The site on this target, a DUF5085 family protein, posed a mixed chemical problem. Acidic side chains lay among hydrophobic patches and exposed strand backbone, so a binder had to cover nonpolar surface while compensating polar groups for the water they lost.

Target sequence: MAELLEGRNQTLTLSNVWSIDYTVEADKIGIAFKDALDSITAAGYTLKTDLFYSTPQVEGHDGMLDITVYLPVNEDYLGEEVELAEFNSYFSISTMYGVRTSSTKPEDFDKALDRLQAMLLEDKCQEASPIFFMSSKINGTVYTDIRIGVRFE

Starting design, a 76-residue helical minibinder: MSSELFRRKLARLKEGPLDIQISRFLRALRKAREQGFPPLSAEQAREAIAVFESHPDFEESPVGRALLEELKRYRP

A model of the two together, with the target as the first chain:
């Protein structure tokens, strides 16, 4: 019961971010990550922090999920394009709510998403971004933050 | 789409279903269409469809089926 951690009013600010869009089966997200990393590496870029992804909706269509993979890199734009990818020198979401889980089970991701939506209802705020899935490893444990940008109206 | 970029993408489709490369191609086509820019000529679309239909394994892939549907939007 104590495995979910909540955060309000978080900020995400990054520089030099490559973005690549995919439509994949949910069990193929890891393969999309490898493709994205290989693409930027071939163009001469190196990851600054772990890559992450977003989706506009948690439910797919025809067994497919639309995602965007984000790759923060150390280098400014080198002048050569990564094919079918977008570079942003500045990436920022000023106000985010998030829920952290240490589980990879789909039902635990669903619980985290349900809690995130409950937080929006409690605070009477609206979605202002896609849903982000950001993993990190802290002292050997993998955590996933499920985060969304919010707007108060 | 330039002829050279198109032929590279077509060659990858001929190698069989590379779900990830098909996925990236599909998302690029949809994005261009949503922005009001048709990314392929009718001739390019017909050529890609012919390649797709010659490889029945593509029909077993949801990404392959979605790409076929997108390509048909540019055929007269």
């Amino acid at each position: 019961m104590a495995e979910l951690l909540e955060g309000r009013n978080q900020t995400l600010t990054l520089s030099n971010v490559w973005s690549i869009d995919y439509t994949v089966e949910a069990d193929k997200i890891g393969i999309a990550f490898k493709d994205a990393l290989d693409s930027i590496t071939a163009a001469g870029y190196t990851l600054k922090t772990d890559l992450f992804y977003s989706t506009p909706q948690v439910e797919g269509h025809d067994g497919m999920l639309d995602i965007t993979v984000y790759l923060p890199v150390n280098e400014d734009y080198l002048g050569e394009e990564v094919e079918l990818a977008e570079f942003n020198s500045y990436f920022s979401i000023s106000t985010m709510y998030g829920v952290r889980t240490s589980s990879t089970k789909p039902e635990d991701f669903d619980k985290a998403l349900d809690r995130l939506q409950a937080m929006l209802l409690e605070d009477k705020c609206q979605e202002a971004s896609p849903i982000f899935f950001m993993s990190s490893k802290i002292n050997g444990t993998v955590y996933t933050d499920i985060r969304i940008g919010v707007r108060f109206e | 789409m330039s002829s050279e970029l198109f032929r590279r993408k077509l060659a990858r489709l001929k190698e069989g279903p590379l779900d990830i490369q098909i996925s990236r191609f599909l998302r690029a086509l949809r994005k261009a269409r949503e922005q009001g820019f048709p990314p392929l000529s009718a001739e390019q679309a017909r050529e890609a469809i012919a390649v797709f239909e010659s490889h029945p394994d593509f029909e077993e892939s949801p990404v392959g089926r979605a790409l076929l549907e997108e390509l048909k939007r540019y055929r007269p």

All structures and binding effects were computed rather than measured.

## Mutant 1: R27Y

Judged against the starting design, R27Y was predicted to bind far more weakly. Binder R27, on helix 2, had formed a salt bridge with target D21, hydrogen bonded to the backbone of target Y22 and I67, and lain against target T23 and D66. The mutant could not be placed reliably, probably because tyrosine supplied neither arginine's charge nor its spread of hydrogen bond donors.

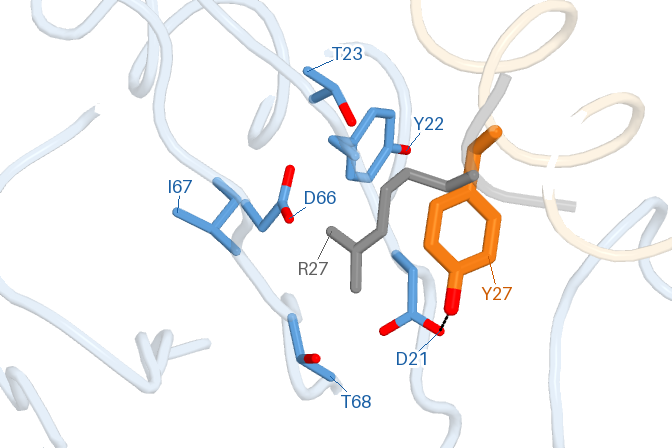
Binder R27Y beside target D21, Y22, T23, D66 and I67, with the old side chain gray, the new one orange and target residues blue. Each close-up shows one of several predicted models, with close polar atoms joined by dashes; the text follows the consensus of the predictions, so the two can differ.

## Mutant 2: A28L

As far as predicted binding went, A28L was detrimental. Binder A28, on helix 2, had rested against target L84. Leucine may have fitted that space poorly, but no dependable pose emerged to show how.

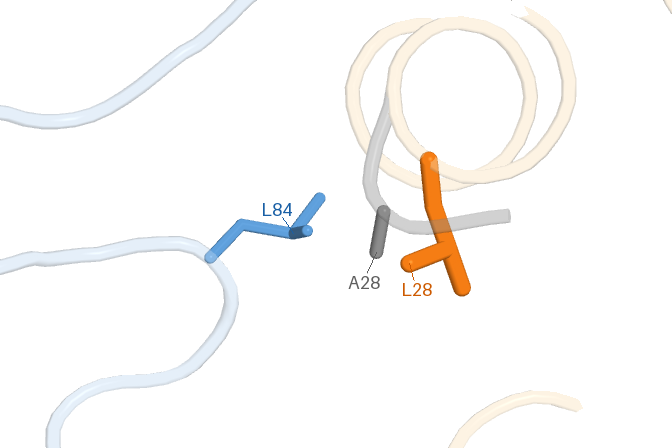
Binder A28L beside target L84.

## Mutant 3: K9R/L26R

The K9R/L26R mutant was expected to bind much less avidly than the working design. Binder K9, on helix 1, had paired with target E83 and touched target L84, while binder L26, on helix 2, only grazed target T23. The mutant's placement was uncertain, and neither mutation could be blamed alone.

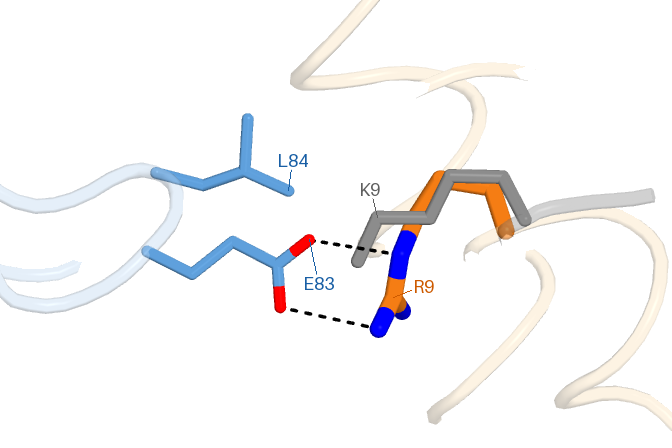
Binder K9R beside target E83 and L84.

## Mutant 4: L5T/S23Q

Applied to this binder, L5T/S23Q was predicted to be highly detrimental. Binder L5, on helix 1, had leaned on target E83, and binder S23, on helix 2, had hydrogen bonded to the backbone of target T23. No convincing complex formed. Glutamine may have been too long for that close approach, although L5T could also have contributed.

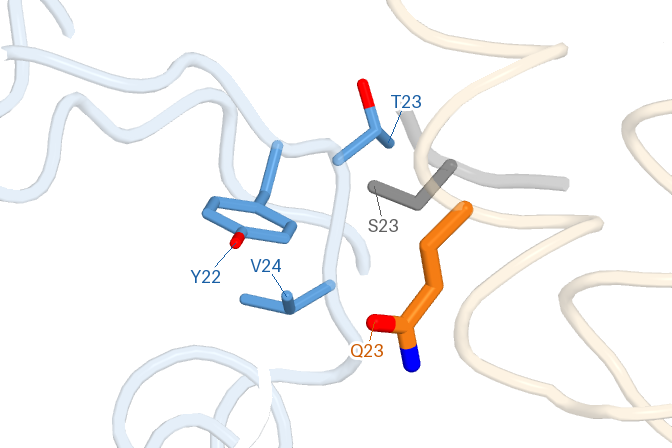
Binder S23Q beside target Y22, T23 and V24.

## Mutant 5: F25L/K31Y

Modelled in the working design, F25L/K31Y seemed strongly unfavorable to binding. On binder helix 2, F25 had made no lasting target contact, whereas K31 had formed a salt bridge with target D21. The pose became unreliable, perhaps through loss of that charge pair, though the mutations were not separated.

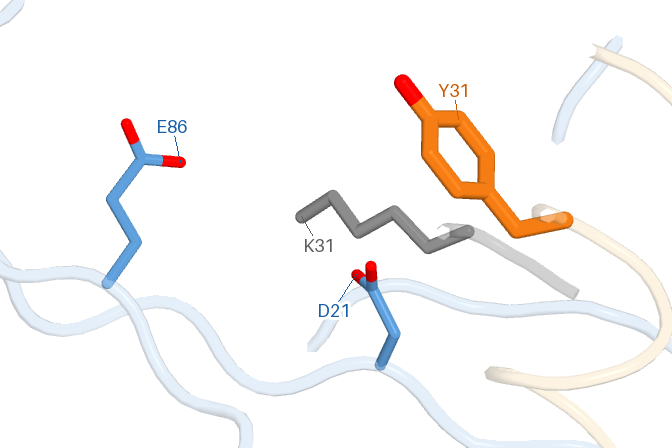
Binder K31Y beside target D21 and E86.

## Mutant 6: A28Y

Judged against the working design, A28Y conferred improved predicted binding and was carried forward. Binder Y28 met target L84, as alanine had. Since leucine had done worse here, size alone was no explanation; a flat ring plausibly covered target L84 better than a methyl group or a branched chain.

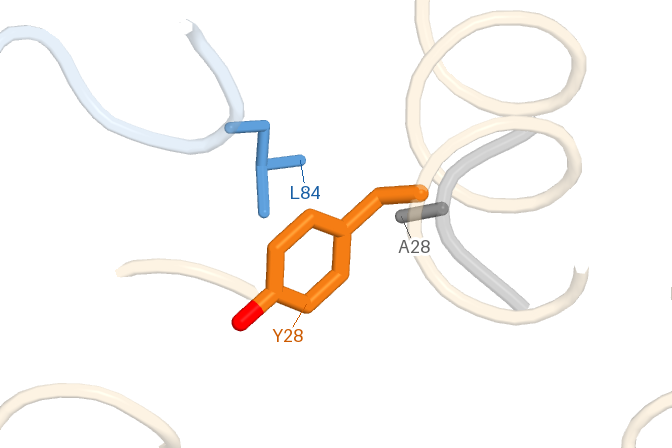
Binder A28Y beside target L84.

## Mutant 7: F25Y/R27E

For computed binding, F25Y/R27E was severely detrimental. Binder F25 had only brushed target L84, while binder R27 had held target D21 and the nearby strand backbone. The mutant found no clear pose. Repulsion between the new glutamate and target D21 and D66 was a likely cause, with the share of F25Y unknown.

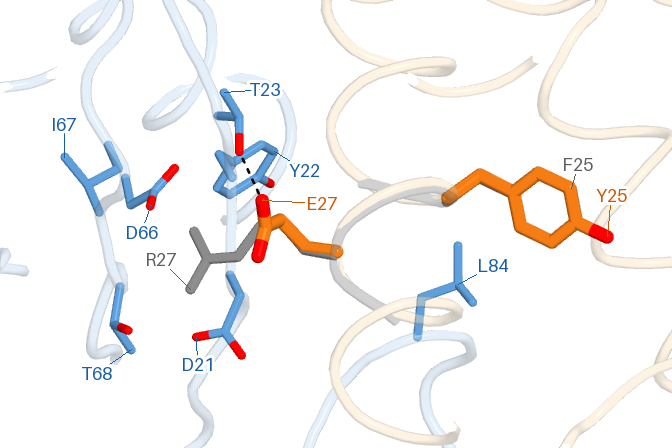
Binder F25Y/R27E beside target D21, Y22, D66, I67 and L84.

## Mutant 8: I20F

The I20F mutant was predicted to bind far less avidly than the working design. Binder I20, on helix 2, had nestled among target Y22, I31, A32 and D35. Phenylalanine retained only the contact with target D35, suggesting that its ring did not fit the hollow. Binder Q21 also lost its hydrogen bond to target D35, and binder R8 shifted from target E83 to E81. New contacts, including a salt bridge from binder R12 to target E83, did not compensate.

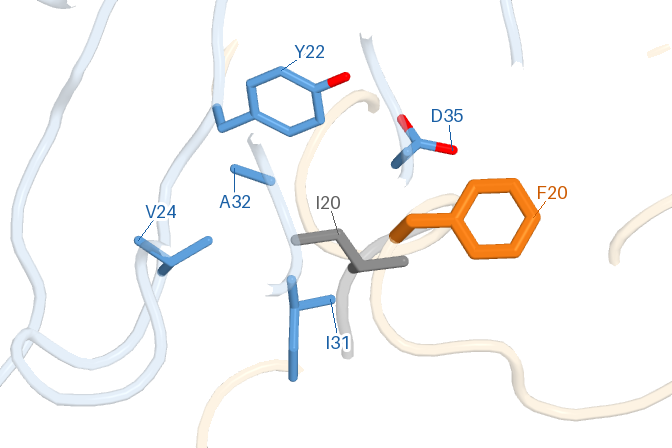
Binder I20F beside target Y22, I31, A32 and D35.

## Mutant 9: R12P/R24Q

Applied to this binder, R12P/R24Q was predicted to be very damaging. Both arginines had formed salt bridges with target D35 and hydrogen bonds to target S39. Binder R24, on helix 2, had also contacted target I20, Y22, L84 and the E83 backbone. No trustworthy pose remained. Both charges were gone, and proline may additionally have distorted binder helix 1.

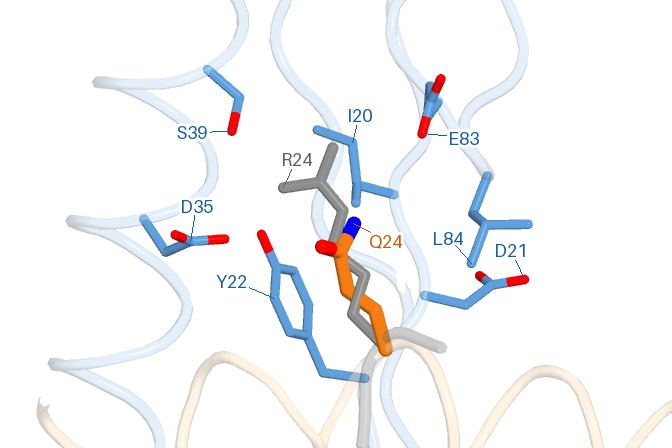
Binder R24Q beside target I20, Y22, D35, S39, E83 and L84.

## Mutant 10: L5E/S23V

Modelled in the working design, L5E/S23V seemed sharply unfavorable to binding. Binder L5 had touched target E83, and binder S23 had sat against target T23, bonding to its backbone. The mutant could not be positioned with confidence. Glutamate may have repelled target E83, and valine lacked serine's hydroxyl; either could have mattered.

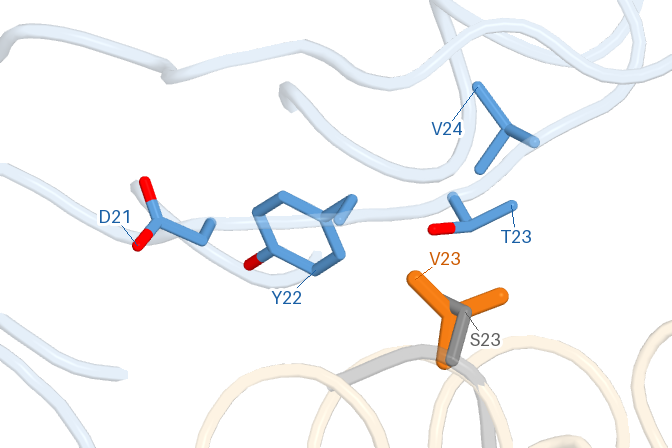
Binder S23V, laid onto the earlier design's pose, beside target D21, Y22, T23 and V24.

## Mutant 11: R24F/Y28W

Judged against the working design, R24F/Y28W conferred greatly diminished predicted binding. Its pose was unresolved. Phenylalanine could not reproduce the polar bonds from binder R24 to target D35, S39 and E83, and tryptophan may have been too bulky where binder Y28 had met target L84. The effects could not be disentangled.

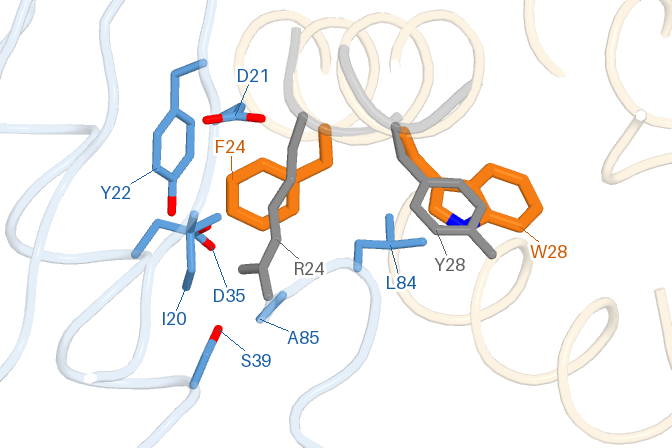
Binder R24F/Y28W, laid onto the earlier design's pose, beside target Y22, D35, S39 and L84.

## Mutant 12: L5A/H55D

As far as predicted binding went, L5A/H55D was neutral, and it was not kept. Alanine gave up the contact between binder L5 and target E83, which therefore appeared dispensable. Binder position 55, in a loop, had no persistent target contact before or after.

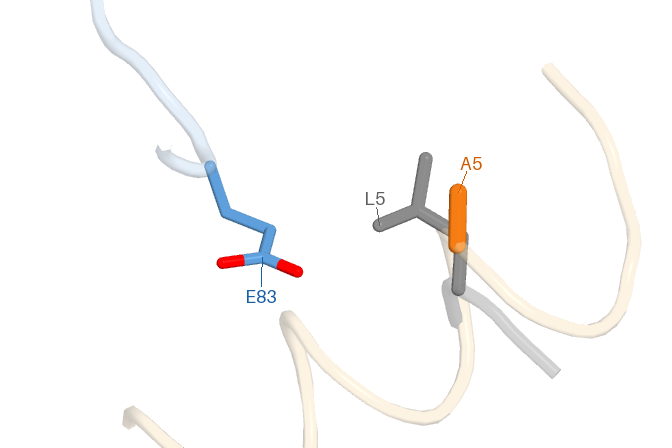
Binder L5A beside target E83.

## Mutant 13: L5V/L26Y

The L5V/L26Y mutant was expected to bind more avidly than the working design, and both mutations joined A28Y. Binder V5 only skimmed target E83, while binder Y26 reached target T23, which leucine had not steadily engaged. Binder R27 and R30 gained salt bridges with target D66, and binder R8 lost its packing against target E83. Closer engagement of the strands may have explained the gain, but neither mutation was tested alone.

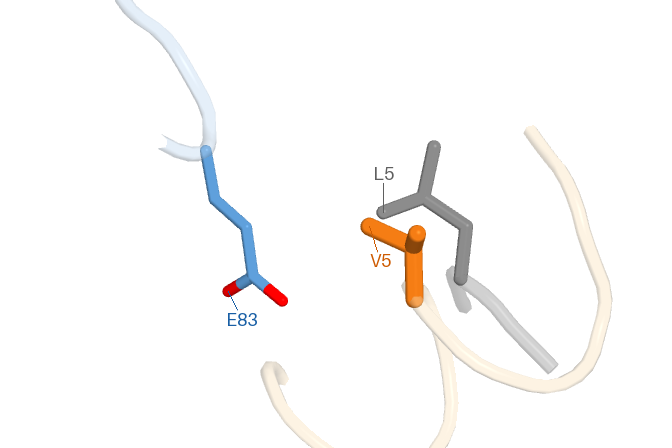
Binder L5V beside target E83.

## Mutant 14: S23A

Applied to this binder, S23A was predicted to be strongly detrimental. The hydrogen bond from binder S23 to the backbone of target T23 gave way to one between the two backbones. Binder R27 lost its salt bridge with target D21 and its bond to the target Y22 backbone, and new salt bridges elsewhere did not make up the difference. The small hydroxyl probably helped align helix 2 against the strand.

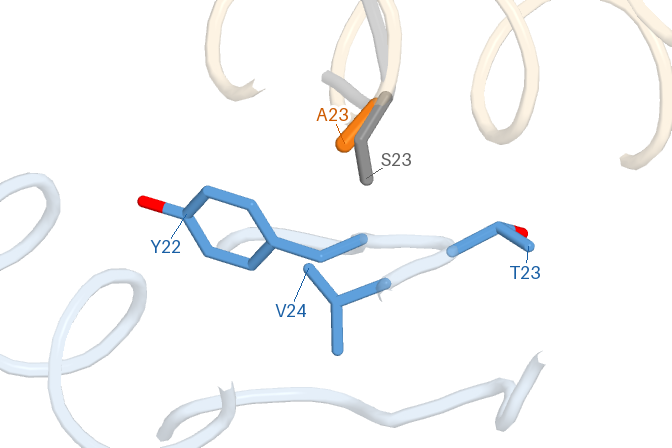
Binder S23A beside target Y22, T23 and V24.

## Mutant 15: Q21P/R27F

Modelled in the working design, Q21P/R27F seemed highly unfavorable to binding. Binder Q21 had hydrogen bonded to target D35, and binder R27 had bridged target D21 and D66 while bonding to strand backbone. No reliable complex emerged. Neither replacement could make those side-chain bonds, and proline may have disturbed helix 2.

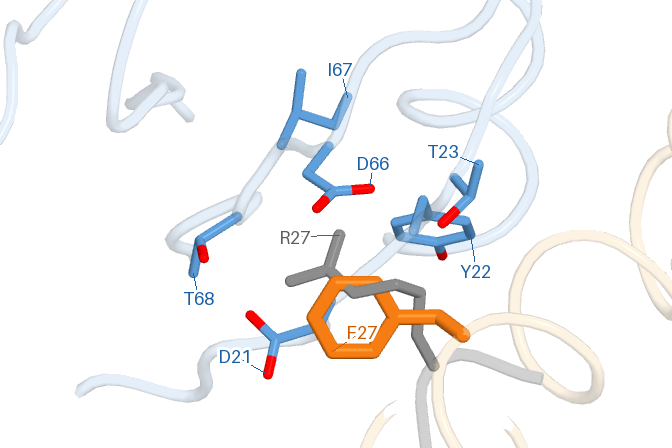
Binder R27F beside target D21, Y22, T23, D66 and I67.

## Mutant 16: K9Q/I22L

Judged against the working design, K9Q/I22L conferred improved predicted binding and was kept. Binder K9 had by then contacted only target L84; glutamine preserved that contact and added a hydrogen bond to target E83. Binder R12 also gained a salt bridge with target E83. Binder position 22, on helix 2, made no steady target contact with either side chain, but an indirect contribution remained possible.

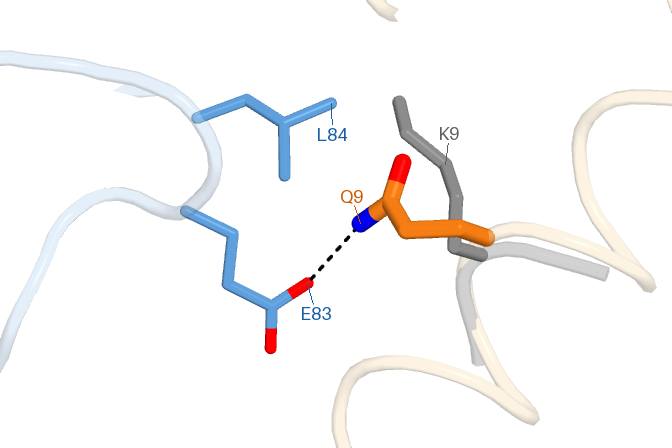
Binder K9Q beside target E83 and L84.

## Final design

The best design carried L5V/K9Q/I22L/L26Y/A28Y and was predicted to bind far better than the start, with a confidently modelled interface.

Final sequence: MSSEVFRRQLARLKEGPLDIQLSRFYRYLRKAREQGFPPLSAEQAREAIAVFESHPDFEESPVGRALLEELKRYRP

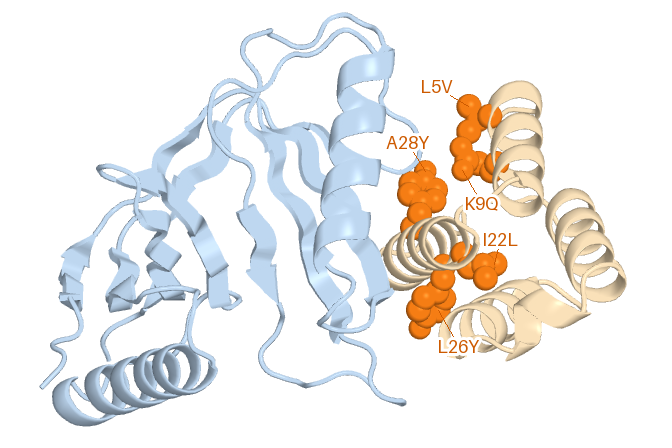
The final complex, with the target pale blue, the binder pale orange and side chains that differ from the start as orange spheres.

## What the predictions favored

Binder helix 2 carried the interface. The predictions favored isoleucine at binder position 20 for the hollow around target Y22 and I31, and serine at binder position 23 for the strand backbone. Binder R24 and R27 combined packing and backbone hydrogen bonds with charge pairing to target D35 and D66, respectively. Tyrosine at binder position 28 suited target L84.

Around this core, binder R8, Q9, R12, Q21, R30 and K31 offered positive charge or hydrogen bonds to the target's acidic residues. Binder Q9 and Y26 were favored only as members of paired mutations.

The predictions argued against phenylalanine at binder position 20, alanine at 23, leucine at 28 and tyrosine at 27. Paired mutations also suggested avoiding helix prolines, acidic side chains facing the target's carboxylates, and loss of the positive charge at binder positions 24, 27 and 31.